# Designing a minibinder against methylmalonyl-CoA epimerase

The target is mitochondrial methylmalonyl-CoA epimerase, an enzyme of propionate breakdown. Its site combines helices, strands and loops, with hydrophobic side chains alongside histidines and lysines.

Target sequence: MPSKLSKGSDLSLPVYPALPQQRFVRRLSSAALPSVGRLNHVAIAVPSLEEAAQKYRDVLGVKVSAPQSLPEHGVRVVFVELPNTKLELLEPLGSSSPIAGFLQKNSAGGIHHICLEVDDIHASMRHVGERVRLLDKQPKIGAHGLPVVFAHPKDLCGVLTELEEVKR

Starting binder, 77 residues: MEVTIDDIVEFVRKQIEEINEKGNPDDYPNLPISFPNYVGDDIYSIQFDEEKQQYVIINMDDGEVVKTIPPDSKLKQ

Backbone model:
């Protein structure tokens, strides 16, 4: 799938013609804007996974997965597959779950984060980390088995944003 | 029930215990703790300090290290 040179606020720098030298070759790679691809998912924290899954299935008519426990991440998850992305319904697993504090402040549930795909997480971290607070210095392996990093929500208009490396 | 910093510490310690039970020390600096933690109005991260070989819990709103695992006597914990 060839990428188009898009008109949007795509901050990709133009690629200079391949000059084999020298005086006109800039270090554009260190300043190149990272590619952000698809919206991988929207994660929704919920107080009861079974009740939320039933409500999504019955009210919105979406297909929901069976619950899956991810104790290493402190959550249970139900996936909602949509044509162009997925929703992840998340319930705390155990009293020490990392999402318990979010639900304490949002007792009915709410959007916990969005996840955007990137081609090269280290390049994205270098660019993004110069501008906003990343929540880790190194990527971690996320719930999908892929490298991830979160950006501080106060630095992205109140939205907790996950970057996930998905090679194309 | 109020979520506290000690709940984060408990979560990290449980993950460390699972690594120790599996007997693979290479997993110690690579805990699969991907989600940030909300406590009150702030967000906290769990990071591994390679130099000190310990986990740190950092308030990501101000950059303060609030806990270490194992505990560091120089920090108020």

Every structure and outcome here comes from a structure prediction model, and no binding was measured. Each trial mutates the binder and is compared with the running best.

## Trial 1

Q: What does N37->S do in the binder's first strand?

A: It is predicted to improve binding and joins the running best. Asparagine rests against target P98, which the smaller serine only grazes. Binder S45 gains a hydrogen bond to target D136, while binder F35 loses target L90. These shifts do not clearly explain the gain.

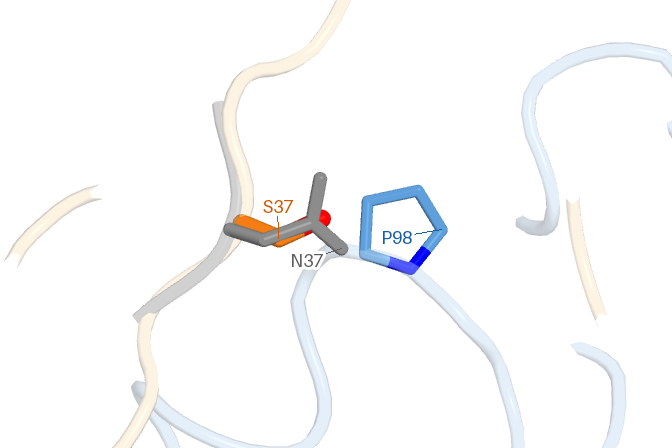
N37->S beside target P98, with the old side chain gray, the new one orange and target residues blue. Here and below, any dashes link polar atoms that lie close in one sampled model; only those that persist from model to model count as bonds in the text.

## Trial 2

Q: How does P32->N/D41->Q/Q47->Y fare?

A: Predicted binding is weaker, so the set is dropped. Binder loop position 32 loses its packing against target E72 and its backbone hydrogen bond to H73. Neutral glutamine cannot keep the salt bridge from binder D41 to target K105, and tyrosine at strand position 47 gives up a hydrogen bond to the target's L135 backbone. Any of these could contribute.

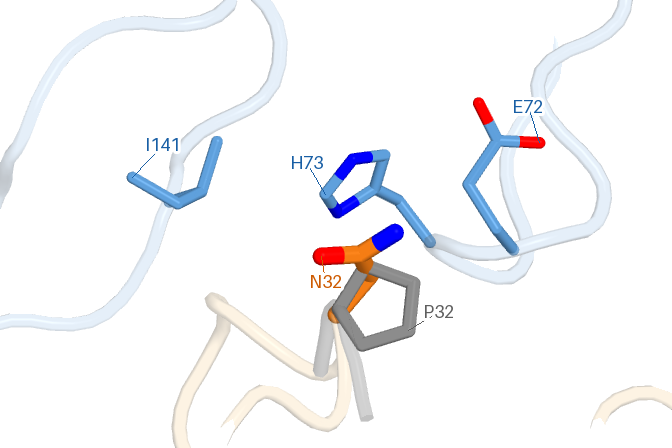
P32->N near target E72, H73 and I141.

## Trial 3

Q: What follows from P36->V/S37->P/Y38->W, where a binder loop enters the first strand?

A: The set is predicted to impair binding greatly and is discarded. Valine keeps proline's contacts with target L135, F150 and L160, but tryptophan trades L160 for P153. Binder F35 also loses target F150. Proline at 37 removes a backbone NH and may distort the strand, though no mutation is isolated.

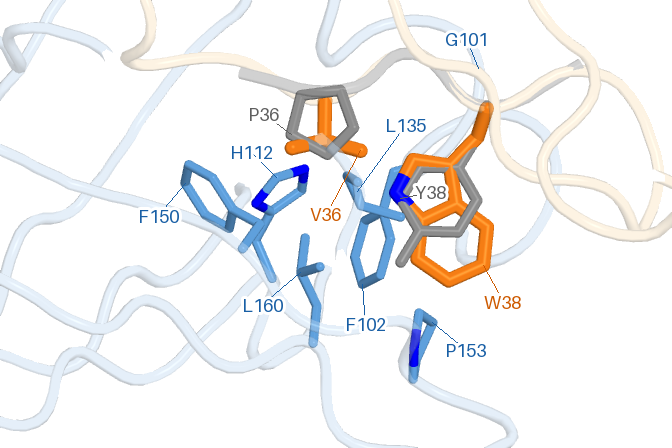
Y38->W and P36->V among target G101, F102, L135, F150, P153 and L160.

## Trial 4

Q: What is the effect of P36->R/D42->S/D61->R?

A: Predicted binding is far weaker, and the running best stands. The variant cannot be placed reliably, so only the old contacts offer clues. Binder P36 sits on hydrophobic target L135, F150 and L160, a poor setting for arginine. Binder D61 pairs with target K154, which D42 also skims, so removing both acids and adding a positive charge plausibly hurts.

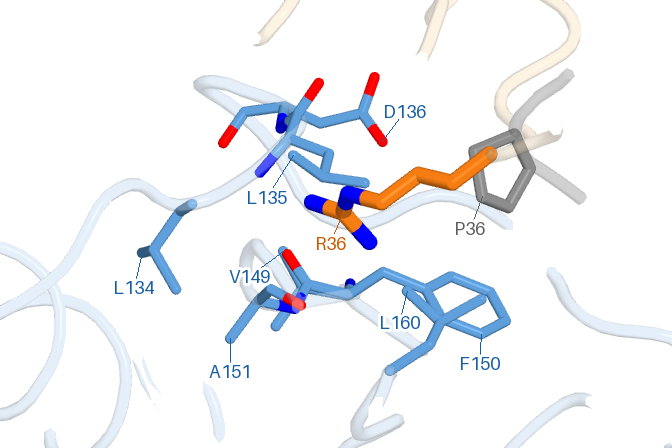
P36->R laid onto the earlier design's pose, near target L135, F150 and L160.

## Trial 5

Q: How does the binder respond to F35->Q/P36->K/I46->F?

A: The variant is far inferior by the score and is set aside. Binder F35 reaches target H73, V75, P98, H113 and F150, whereas glutamine keeps only P98. Lysine at 36 loses target L160. Phenylalanine at 46 adds packing against target K140, but the polar loop residues probably suit their largely hydrophobic surroundings poorly.

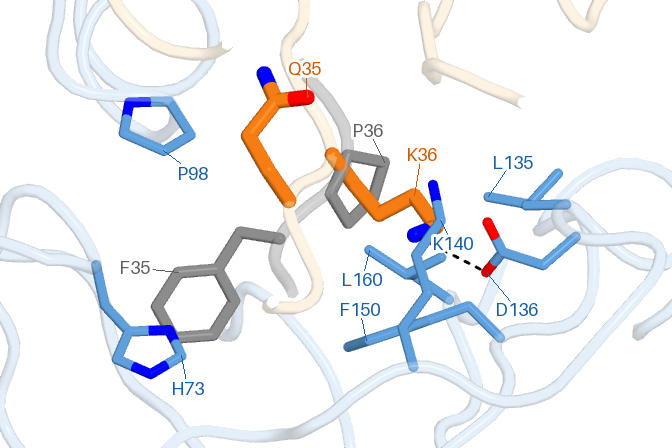
P36->K and F35->Q near target H73, P98, L135, F150 and L160.

## Trial 6

Q: What happens with F11->L/F35->W/Y38->K?

A: These mutations are predicted to weaken binding sharply, and none is kept. No dependable binding arrangement emerges. Previously, F11 in the binder's first helix covers target H73, G74, S96 and P98, while binder Y38 lies against target G101, F102 and L160. Losing those rings, or crowding position 35 with tryptophan, could be responsible.

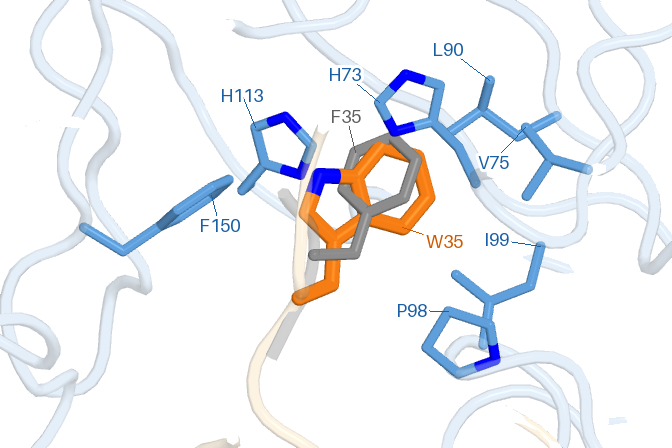
F35->W with target H73, V75, L90, P98, H113 and F150.

## Trial 7

Q: What does P36->M do alone?

A: It is predicted to impair binding, so proline stays. Methionine leaves target L135, F150 and L160 for P98, and neighboring binder F35 loses target H73 and V75. Hydrophobicity alone seems insufficient here: proline's compact ring probably both fits the patch and shapes the loop.

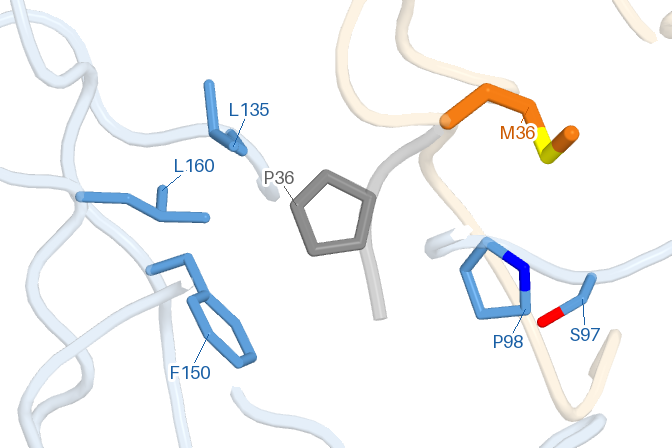
P36->M near target P98, L135, F150 and L160.

## Trial 8

Q: Where does K14->Q/F35->E/S37->T lead?

A: Predicted binding is much weaker, and the set is rejected. Glutamate at 35 hydrogen-bonds to target H73 and still meets F150, but loses V75, P98 and H113. Threonine at 37 settles against target P98, while helix position 14 loses only a faint contact with target S96. Partly burying a charge at 35 is the likeliest cost.

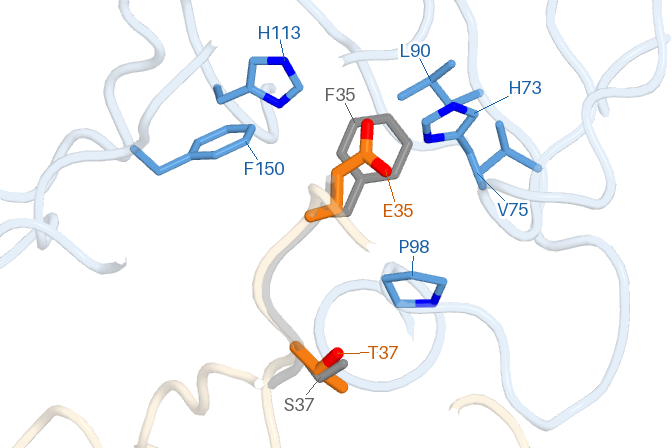
F35->E and S37->T near target H73, V75, P98, H113 and F150.

## Trial 9

Q: What does F35->L do alone?

A: Predicted binding is essentially unchanged, and the running best keeps phenylalanine. Leucine retains target P98 and F150 while giving up H73, V75 and H113. This suggests that nonpolar contact with P98 and F150 suffices, without an aromatic ring.

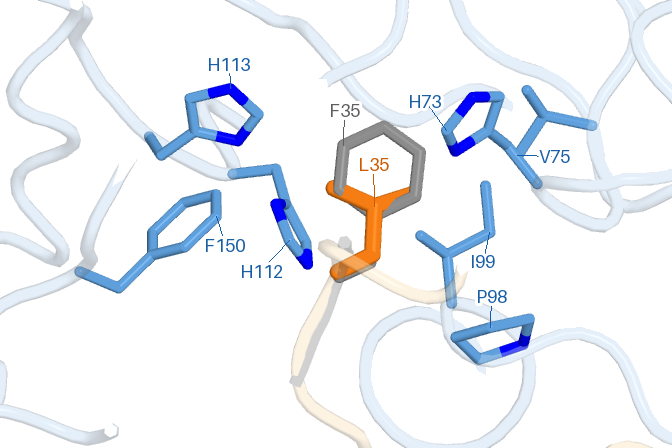
F35->L near target H73, V75, P98, H113 and F150.

## Trial 10

Q: How does F35->L/P36->A/T68->E compare?

A: It is inferior by the score and is not retained. Leucine behaves as it does alone, and binder strand position 68 has no lasting target contact either way. Alanine at 36 loses target F150 and only brushes L135 and L160, making the missing proline the main suspect.

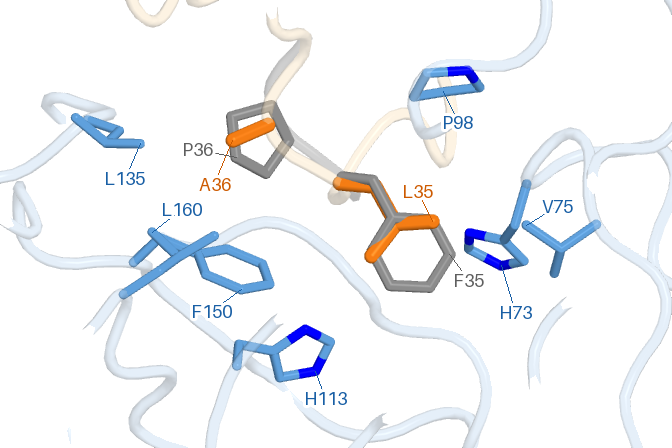
F35->L and P36->A near target P98, L135, F150 and L160.

## Trial 11

Q: What does I46->V do in the binder's second strand?

A: Predicted binding stays about the same, and the mutation is not adopted here. Both residues hydrogen-bond to target K140 through their own backbone, which a slightly shorter side chain can leave undisturbed.

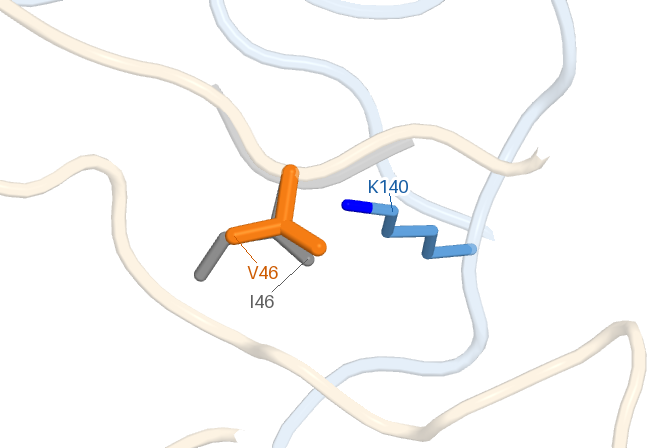
I46->V beside target K140.

## Trial 12

Q: What comes of E2->K/F35->L/S37->H?

A: The set is predicted to strengthen binding and enters the running best. Histidine at 37 leans on target P98, which serine hardly reaches. Leucine holds target P98 and F150, and position 2 stays marginal to target Q104. Binder S34 gains contact with target K140, and binder Y38 with target H112. Since F35->L is neutral alone, the other mutations or the combination probably account for the gain.

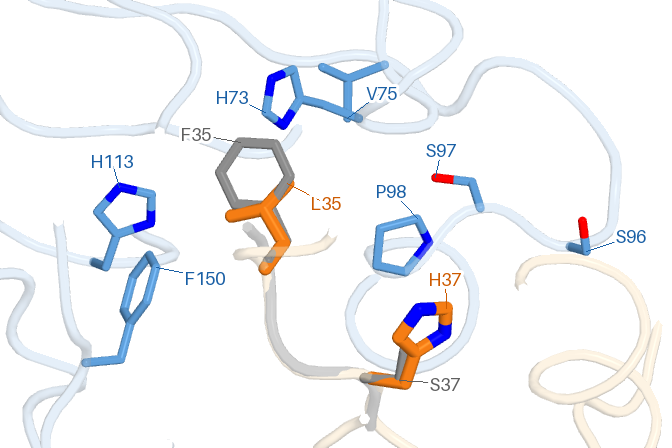
F35->L and S37->H near target H73, V75, P98, H113 and F150.

## Trial 13

Q: How does M1->G/I19->A/I46->V perform?

A: Predicted binding is stronger, and all three mutations are carried forward. Binder positions 1 and 46 keep their backbone hydrogen bonds to target Q104 and K140, respectively, and helix position 19 remains out of steady contact. The contacts do not explain the improvement.

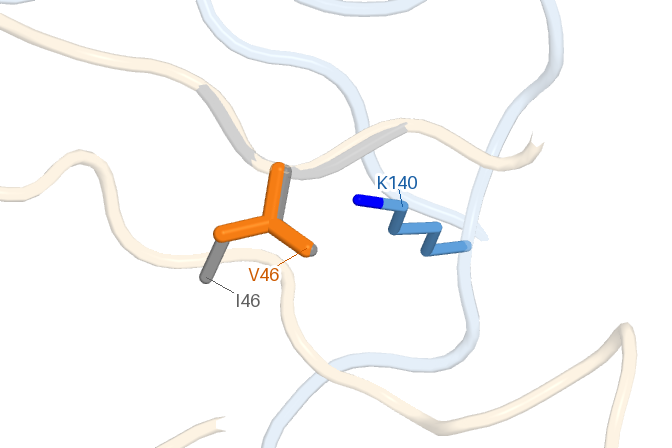
I46->V next to target K140.

## Trial 14

Q: What does Y38->R/I43->F/Q47->Y do to the binder's strands?

A: It is predicted to weaken binding greatly and is dropped. Arginine abandons tyrosine's contacts with target G101, F102, H112 and L160 and sits near target K105, where repulsion is likely. Phenylalanine at 43 keeps target L135, H152 and P153. Tyrosine at 47 swaps the target's L135 backbone for new contacts around K137, while binder M60 and D61 lose their backbone hydrogen bonds to target R133.

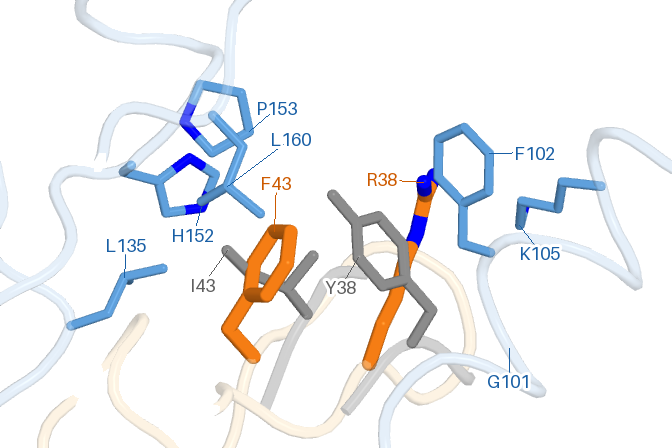
Y38->R and I43->F near target F102, K105, L135, H152, P153 and L160.

## Trial 15

Q: What results from G1->H/F11->N/I33->D?

A: Predicted binding is weaker, leaving the running best unchanged. Position 1 keeps its backbone hydrogen bond to target Q104. Asparagine at 11 replaces broad ring packing with a hydrogen bond to the target's S96 backbone, and loop position 33 loses its backbone bond to target K140. Binder Q15 also releases target P71 and E72. Either lost hydrophobic side chain could matter.

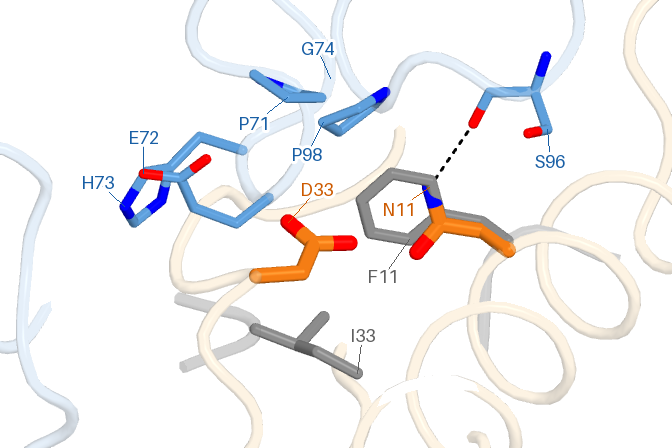
F11->N and I33->D near target P71, E72, H73, G74, S96 and P98.

## Trial 16

Q: What does I69->V do in the binder's fourth strand?

A: Predicted binding holds about level, and isoleucine stays. Neither residue consistently touches the target, which fits a conservative swap having little effect.

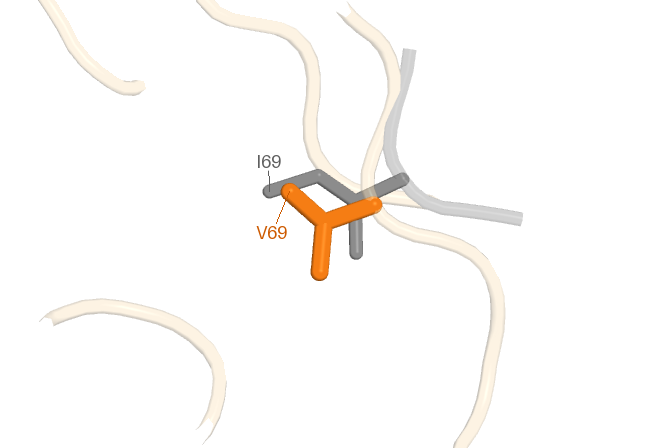
I69->V, with no target residue close enough to draw.

## Trial 17

Q: How does L31->D/L35->F/S45->P turn out?

A: It is far inferior by the score and is discarded. Aspartate at loop position 31 touches target K140 but approaches the like charge of D136. Proline at strand position 45 cannot donate serine's hydrogen bond to the target's L135 backbone. Phenylalanine at 35 broadens its contacts and ties with leucine in trial 9, so the other mutations are likelier causes.

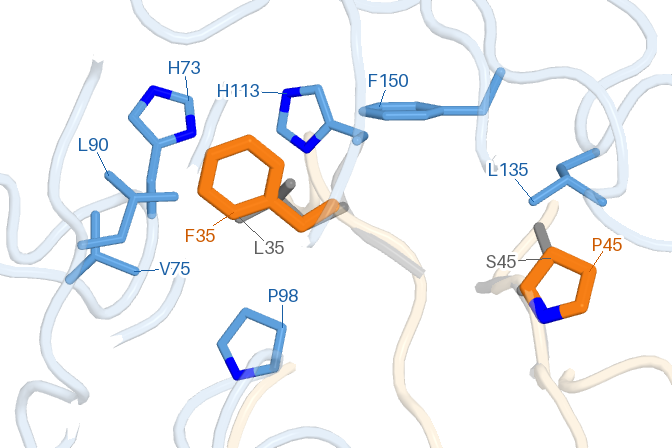
L35->F and S45->P near target V75, L90, P98, H113, L135 and F150.

## The best design

The overall best comes from trial 13. It carries M1->G/E2->K/I19->A/F35->L/N37->H/I46->V, has a confidently modelled interface, and is predicted to bind far more strongly than the start.

Final sequence: GKVTIDDIVEFVRKQIEEANEKGNPDDYPNLPISLPHYVGDDIYSVQFDEEKQQYVIINMDDGEVVKTIPPDSKLKQ

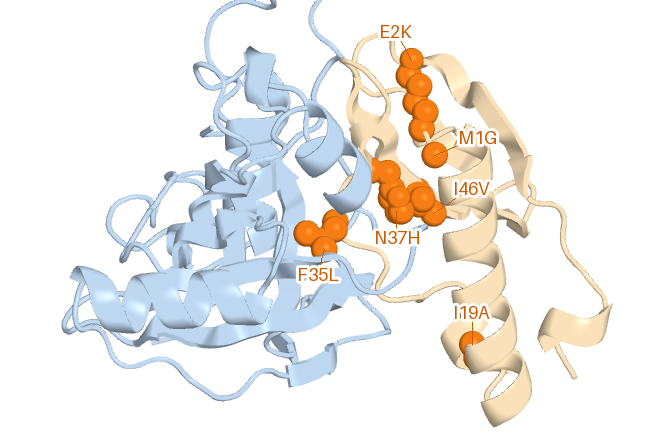
The whole final complex, with the target pale blue, the binder pale orange and side chains that differ from the start as orange spheres.

## What this target wants

The predictions favor a hydrophobic center: leucine or phenylalanine at binder position 35 against target P98 and F150, and proline at 36 against target L135, F150 and L160. Histidine at 37, against target P98, belongs to the best combination. Binder F11 over target G74 and P98, and Y38 against target F102 and L160, appear worth keeping aromatic, though neither is tested alone. Binder I43 adds nonpolar contact with target L135 and P153.

Around this center, the favored designs keep binder acids D41 and D61 facing target K105 and K154. They also keep hydrogen bonds from binder S45 and Q47 to the target's L135 backbone, from the binder backbone at 32 to target H73, and from that at 33 and 46 to target K140.

The predictions disfavor replacing binder P36, even with methionine. On evidence from combined mutations, they also argue against polar or charged residues at binder positions 11 and 35, positive charge at 38, an acid at 31, and proline at strand positions 37 and 45.